# Reading an interface: a minibinder for an Hsp90 activator homologue

The target is an Activator of Hsp90 ATPase homologue 1/2-like C-terminal domain-containing protein, possibly just one domain of it.

Target sequence: MIEKTEILNDRLFGVDPATLFDAFADPAKLAAWWGPDGFTNEIHEFDLKPGGRWVILMRTEEGAEFLNHSTFQEVVAPERIVFLHHDPIHVFTLEMDFQPENGGTRLSWRMLMEPNEENIQFKQFIAYANEQNFDRLERVLGLSMASSG

The 94-residue starting minibinder: MKTLKEMRELLKNNPDVIPELGDYRELMFKKIDRAIEVLKEEGFMEEDEEITIKEAIEALENSKDPEMQSLKQFAYFLAKVEHNMVEKIRELNQ

The target's site includes a helical stretch bearing Glu118, Phe122, Phe125 and Tyr128. Nearby strands supply Phe39 and Phe66, while loops carry Ile89 and the acidic Asp37, Glu61 and Glu62. All structures and binding outcomes here are computed, not measured.

## Trial 1: K80M

Q: What is K80M predicted to do to binding?

A: It greatly enhances predicted binding and is carried forward. Lys80, in binder helix 4, rests against target Phe66, whereas Met80 meets target Phe125. An uncharged, flexible side chain probably suits these aromatic surroundings better. Binder Lys31 also gains a salt bridge to target Glu118.

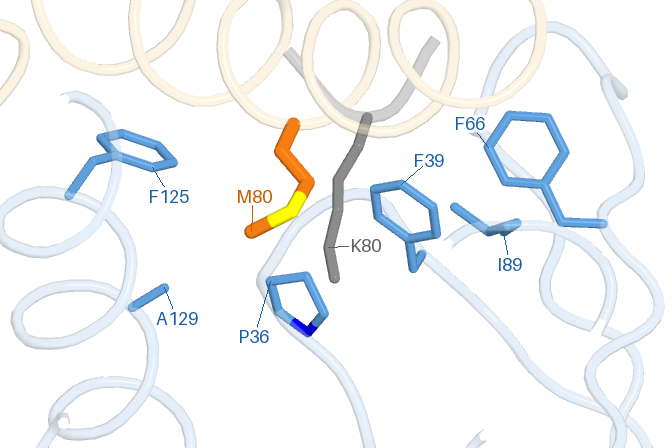
K80M near target Phe39, Phe66 and Phe125, with the old side chain gray, the new one orange and target residues blue. Only one of the repeated predictions is pictured each time, with dashes for its possible hydrogen bonds; the text counts only contacts that most of the models share.

## Trial 2: I18W

Q: Is the binder worse after I18W than the best design so far?

A: Yes, it is predicted to bind far worse. Either side chain at this loop position touches target Phe125, but with tryptophan, binder Tyr24 and Lys31 lose contacts with target Glu118. The bulky ring may disturb how neighbouring helix 2 sits.

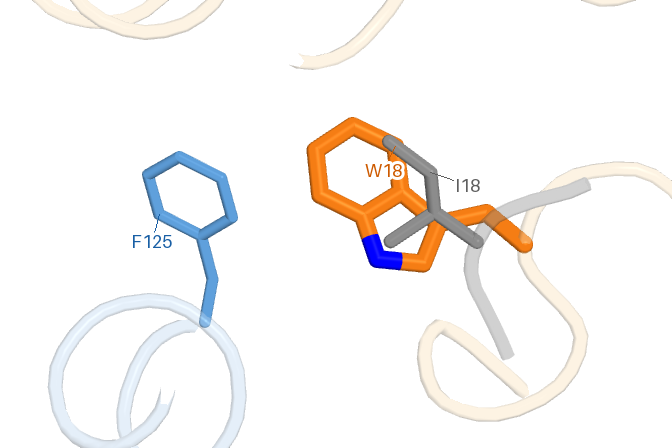
I18W beside target Phe125.

## Trial 3: H83K

Q: Which should bind more tightly, the H83K variant or the best design so far?

A: The best design so far, by a wide predicted margin. His83, in binder helix 4, lies against target Asp37 and Gly38 and hydrogen-bonds to the Asp37 backbone. The lysine variant cannot be placed reliably on the target, so its contacts offer no explanation.

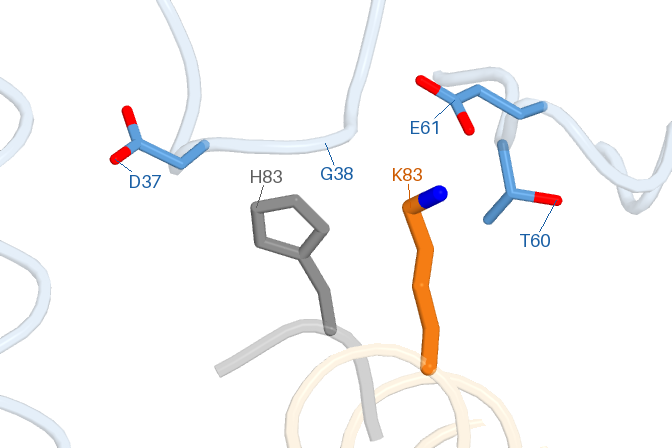
H83K near target Asp37, Gly38, Thr60 and Glu61.

## Trial 4: L27V/F77D/H83V/N84F

Q: How does L27V/F77D/H83V/N84F affect binding?

A: Predicted binding is essentially unaltered, and the set is not kept. Binder Val27, in helix 2, still touches target Glu118. In helix 4, Asp77 loses target Glu118 but hydrogen-bonds to target His90, and Val83 trades its hydrogen bond for packing on target Phe39 and Thr60. Binder Phe84 gives up a hydrogen bond to target Gln132 but covers more surface. Gains and losses may cancel.

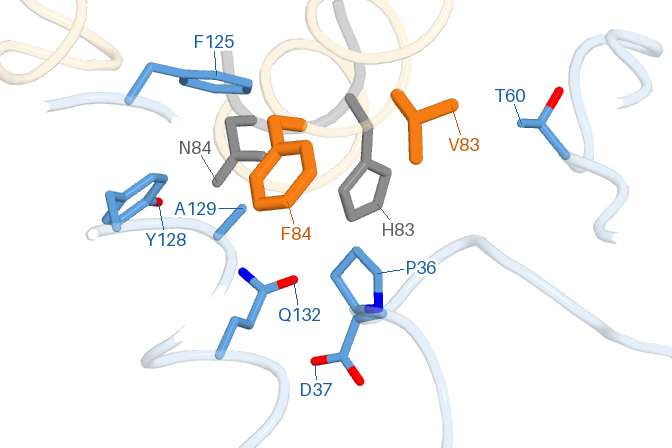
H83V/N84F near target Pro36, Asp37, Thr60, Phe125 and Gln132.

## Trial 5: L21Y

Q: After L21Y, is the binder better or worse than the best design so far?

A: It is predicted to bind worse. This loop residue still meets target Phe125, but the pose shifts, and binder Ile18 loses that same ring. The larger, more polar tyrosine seems harder to accommodate.

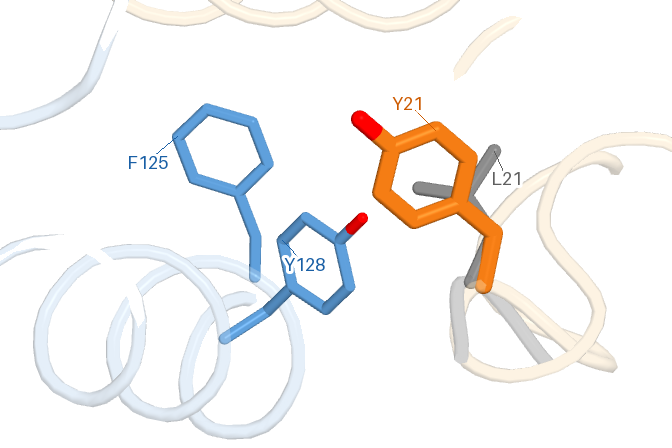
L21Y near target Phe125 and Tyr128, with the old binder laid onto the new pose.

## Trial 6: V81L

Q: Compare V81L with the best design so far: which holds the target more tightly?

A: The prediction strongly favors the best design so far. Val81, in binder helix 4, touches target Phe122 and Phe125, while leucine keeps only Phe125. Binder Phe77 and Asn84 lose contacts too, suggesting there is little room for an extra carbon.

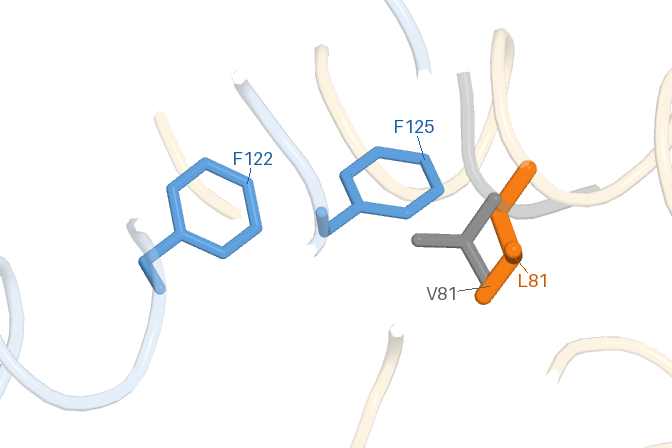
V81L beside target Phe122 and Phe125.

## Trial 7: Y76M

Q: What does Y76M mean for binding?

A: Computed binding is about the same, so Tyr76 stays in binder helix 4. Methionine keeps contact with target Phe66 but loses target Ile89, which binder Gln69 now touches. The aromatic ring appears dispensable.

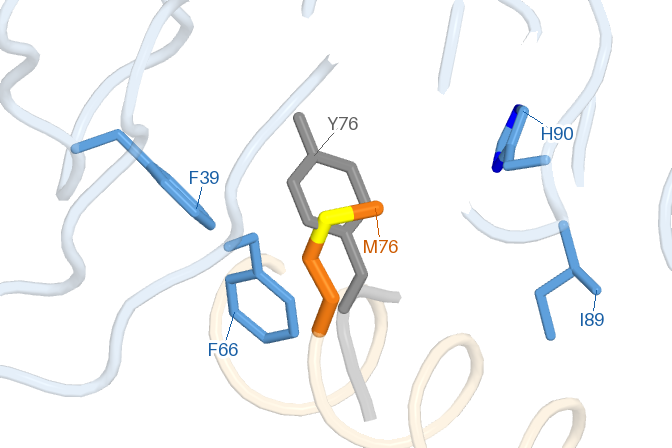
Y76M near target Phe39, Phe66, Ile89 and His90.

## Trial 8: Y24I

Q: Does Y24I make a better binder than the best design so far?

A: No, it is expected to bind worse. Tyr24, in binder helix 2, lies against target Glu118, Gln121 and Phe122 and hydrogen-bonds to Glu118. Isoleucine retains only Gln121 and Phe122. Its shorter reach and lack of a hydroxyl may both matter.

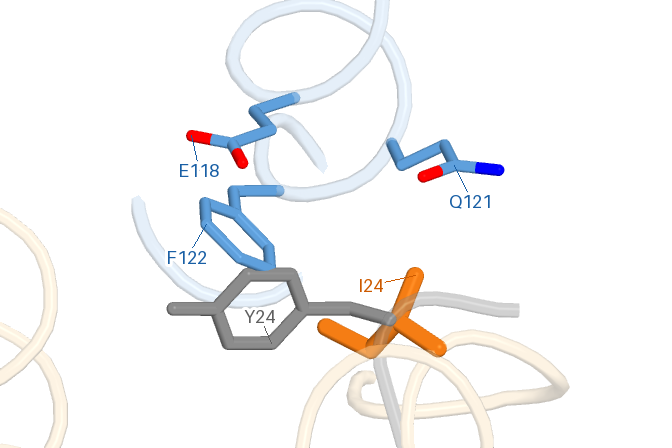
Y24I near target Glu118, Gln121 and Phe122.

## Trial 9: K40E

Q: Which binds more tightly, the K40E variant or the best design so far?

A: Neither; the predictions look equivalent, and Lys40 stays. Neither residue at this position in binder helix 2 makes lasting contact with the target, which probably explains why reversing the charge matters so little.

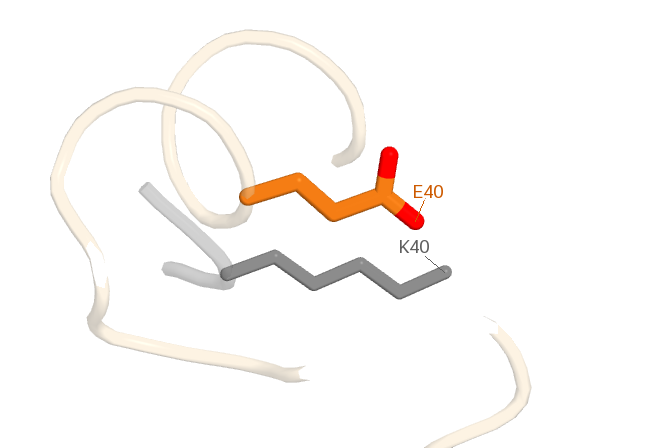
K40E, with no target residue close enough to draw.

## Trial 10: Q73V

Q: What is the consequence of Q73V for binding?

A: Little change is predicted, and it is not kept. Valine, in binder helix 4, retains glutamine's contact with target Ile89 and adds target His90. Meanwhile, binder His83 switches its hydrogen bond from target Asp37 to target Glu61.

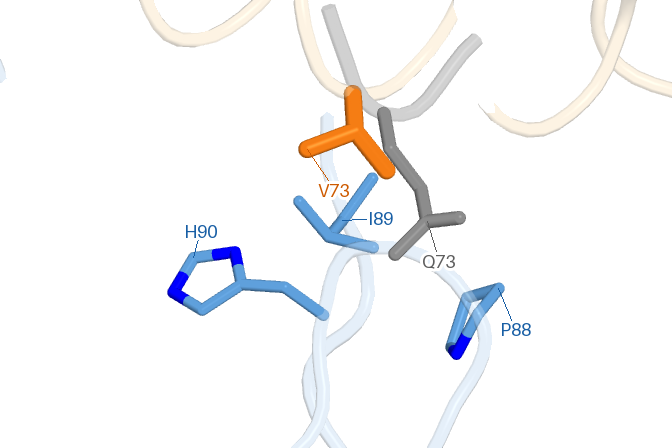
Q73V beside target Pro88, Ile89 and His90.

## Trial 11: E20I

Q: Does E20I leave the binder worse than the best design so far?

A: Yes, modelled binding is much weaker. In the binder loop, isoleucine keeps glutamate's contacts with target Gln124 and Tyr128 and adds target Phe125. However, binder Tyr24 and Lys31 lose contacts with target Glu118, so the extra hydrophobic packing may come at the expense of helix 2.

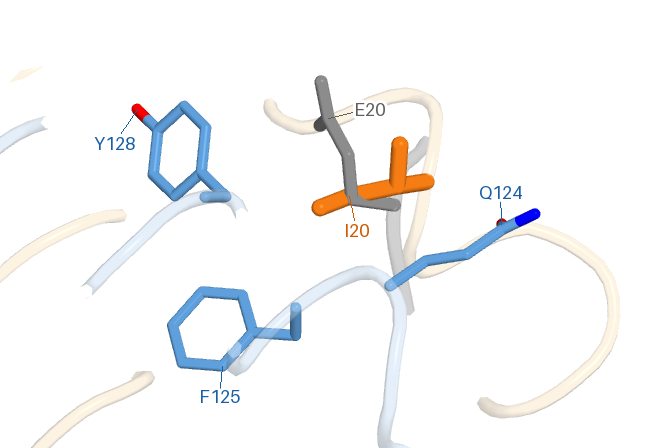
E20I near target Gln124, Phe125 and Tyr128.

## Trial 12: M1R

Q: Between the M1R variant and the best design so far, which binds more tightly?

A: The M1R variant is predicted to, and it is carried forward alongside K80M. Met1, at the binder's N-terminus, rests on target Glu62, which arginine only grazes. Positive charge may suit this acidic loop, but the direct contact explains little. Elsewhere, binder Lys54 and Ile57 gain contacts with target Glu62 and Ala64, respectively.

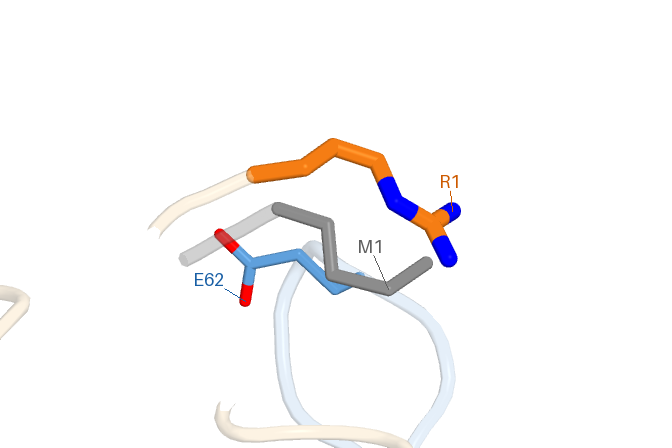
M1R near target Glu62.

## Trial 13: N84F

Q: How does N84F on its own affect binding?

A: It reduces predicted binding. Asn84, in binder helix 4, touches target Phe125 and hydrogen-bonds to target Gln132. Phenylalanine spreads onto target Pro36, Tyr128 and Ala129, but that bond is lost and the pose shifts, costing helix 2 contacts. The broader packing apparently fails to compensate in this background.

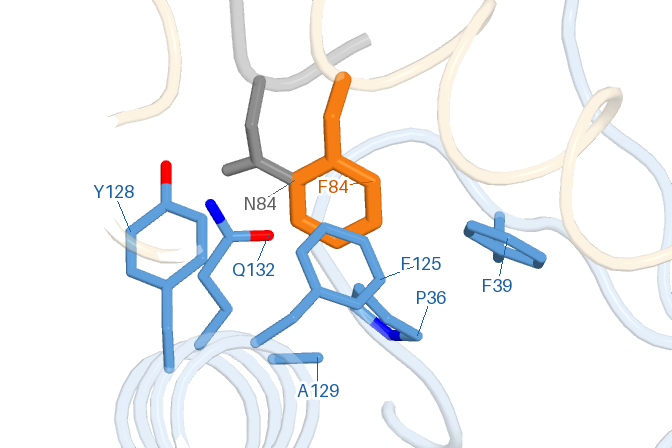
N84F near target Pro36, Phe125, Tyr128, Ala129 and Gln132.

## Trial 14: V81W

Q: Is the binder better or worse after V81W than the best design so far?

A: It is predicted to bind far worse. Tryptophan keeps target Phe125 and reaches target Pro36 and Ala129, but loses target Phe122 as the binder moves. Binder Glu20 also loses its backbone hydrogen bond to target Phe125. As with leucine, excess bulk is the likely cause.

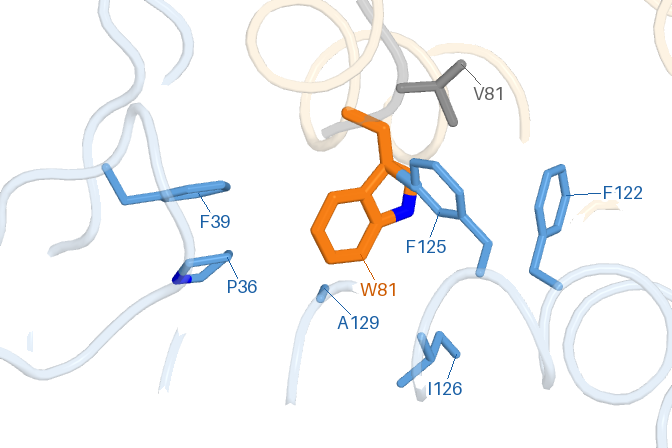
V81W near target Pro36, Phe122, Phe125 and Ala129.

## Trial 15: F77A/H83E/N84F/E87R

Q: Compare F77A/H83E/N84F/E87R with the best design so far: which binds more tightly?

A: The variant is predicted to, and all four helix 4 mutations are carried forward. In a shifted pose, binder Ala77 keeps only target Phe122, while binder Phe84 again lies across the target's Pro36, Phe125 and Tyr128. Binder Glu83 hydrogen-bonds to the backbone of target Glu61 and Glu62, despite their like charges. Binder Arg87, replacing a glutamate with no stable contact, meets target Asp37 and Gly38 and forms a salt bridge with target Glu61.

Shrinking residue 77 may help the binder accommodate Phe84, but this trial cannot credit any single mutation.

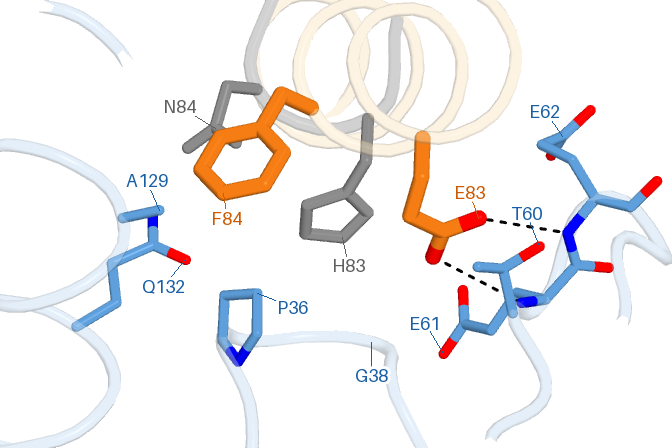
H83E/N84F near target Pro36, Gly38, Glu61, Glu62 and Gln132.

## Trial 16: Q73W

Q: What does Q73W do to binding?

A: Expected binding is about the same, so Gln73 stays in binder helix 4. Glutamine only brushes target Pro88 and Ile89, whereas tryptophan lies against both and target Asp87. Binder Arg1 loses its backbone hydrogen bond to target Glu62. As with valine, added contact here brings no evident benefit.

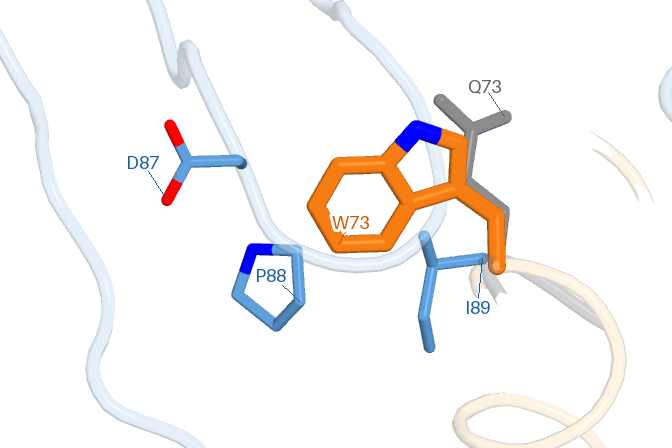
Q73W beside target Asp87, Pro88 and Ile89.

## Trial 17: R87E

Q: Is the binder worse after R87E than the best design so far?

A: Yes, predicted binding is weaker. Restoring glutamate in binder helix 4 removes the contacts with target Asp37 and Gly38 and replaces the salt bridge to target Glu61 with a like-charge pairing. This isolates binder Arg87 as a contributor, probably through both charge and packing.

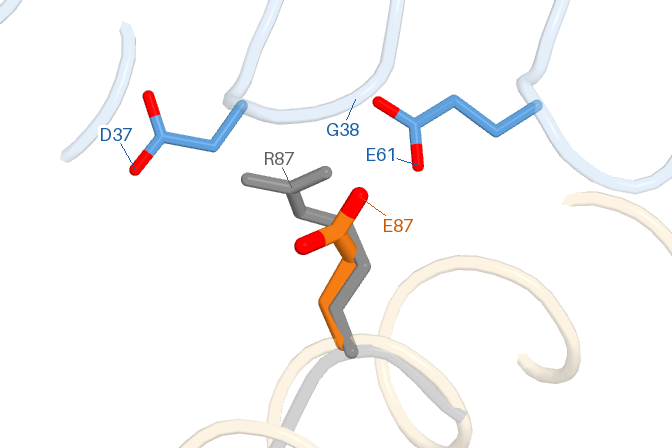
R87E near target Asp37, Gly38 and Glu61.

## What this target wants from a binder

The overall best design comes from trial 15. It carries M1R/F77A/K80M/H83E/N84F/E87R, has a confidently modelled interface, and is predicted to bind far better than the start.

Final sequence: RKTLKEMRELLKNNPDVIPELGDYRELMFKKIDRAIEVLKEEGFMEEDEEITIKEAIEALENSKDPEMQSLKQFAYALAMVEEFMVRKIRELNQ

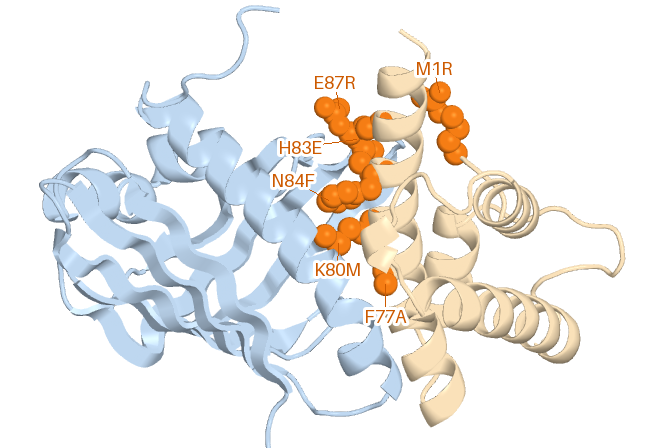
The final complex, with the target pale blue, the binder pale orange and side chains that differ from the start as orange spheres.

Around target Phe125, the predictions favor moderately sized hydrophobic binder residues: Ile18, Leu21, Met80 and Val81. Along the same target helix, they favor keeping binder Glu20 and Tyr24, with binder Lys31 pairing with target Glu118.

Facing target Glu61 and Glu62, they favor arginine at binder positions 87 and 1. Binder Ala77, Glu83 and Phe84 are supported only as a set with Arg87. Binder positions 40, 73 and 76 tolerate the substitutions tried.

The predictions argue against extra bulk at binder positions 18, 21 and 81, isoleucine at 20 or 24, lysine at 80 or 83, glutamate at 87, and Phe84 introduced alone.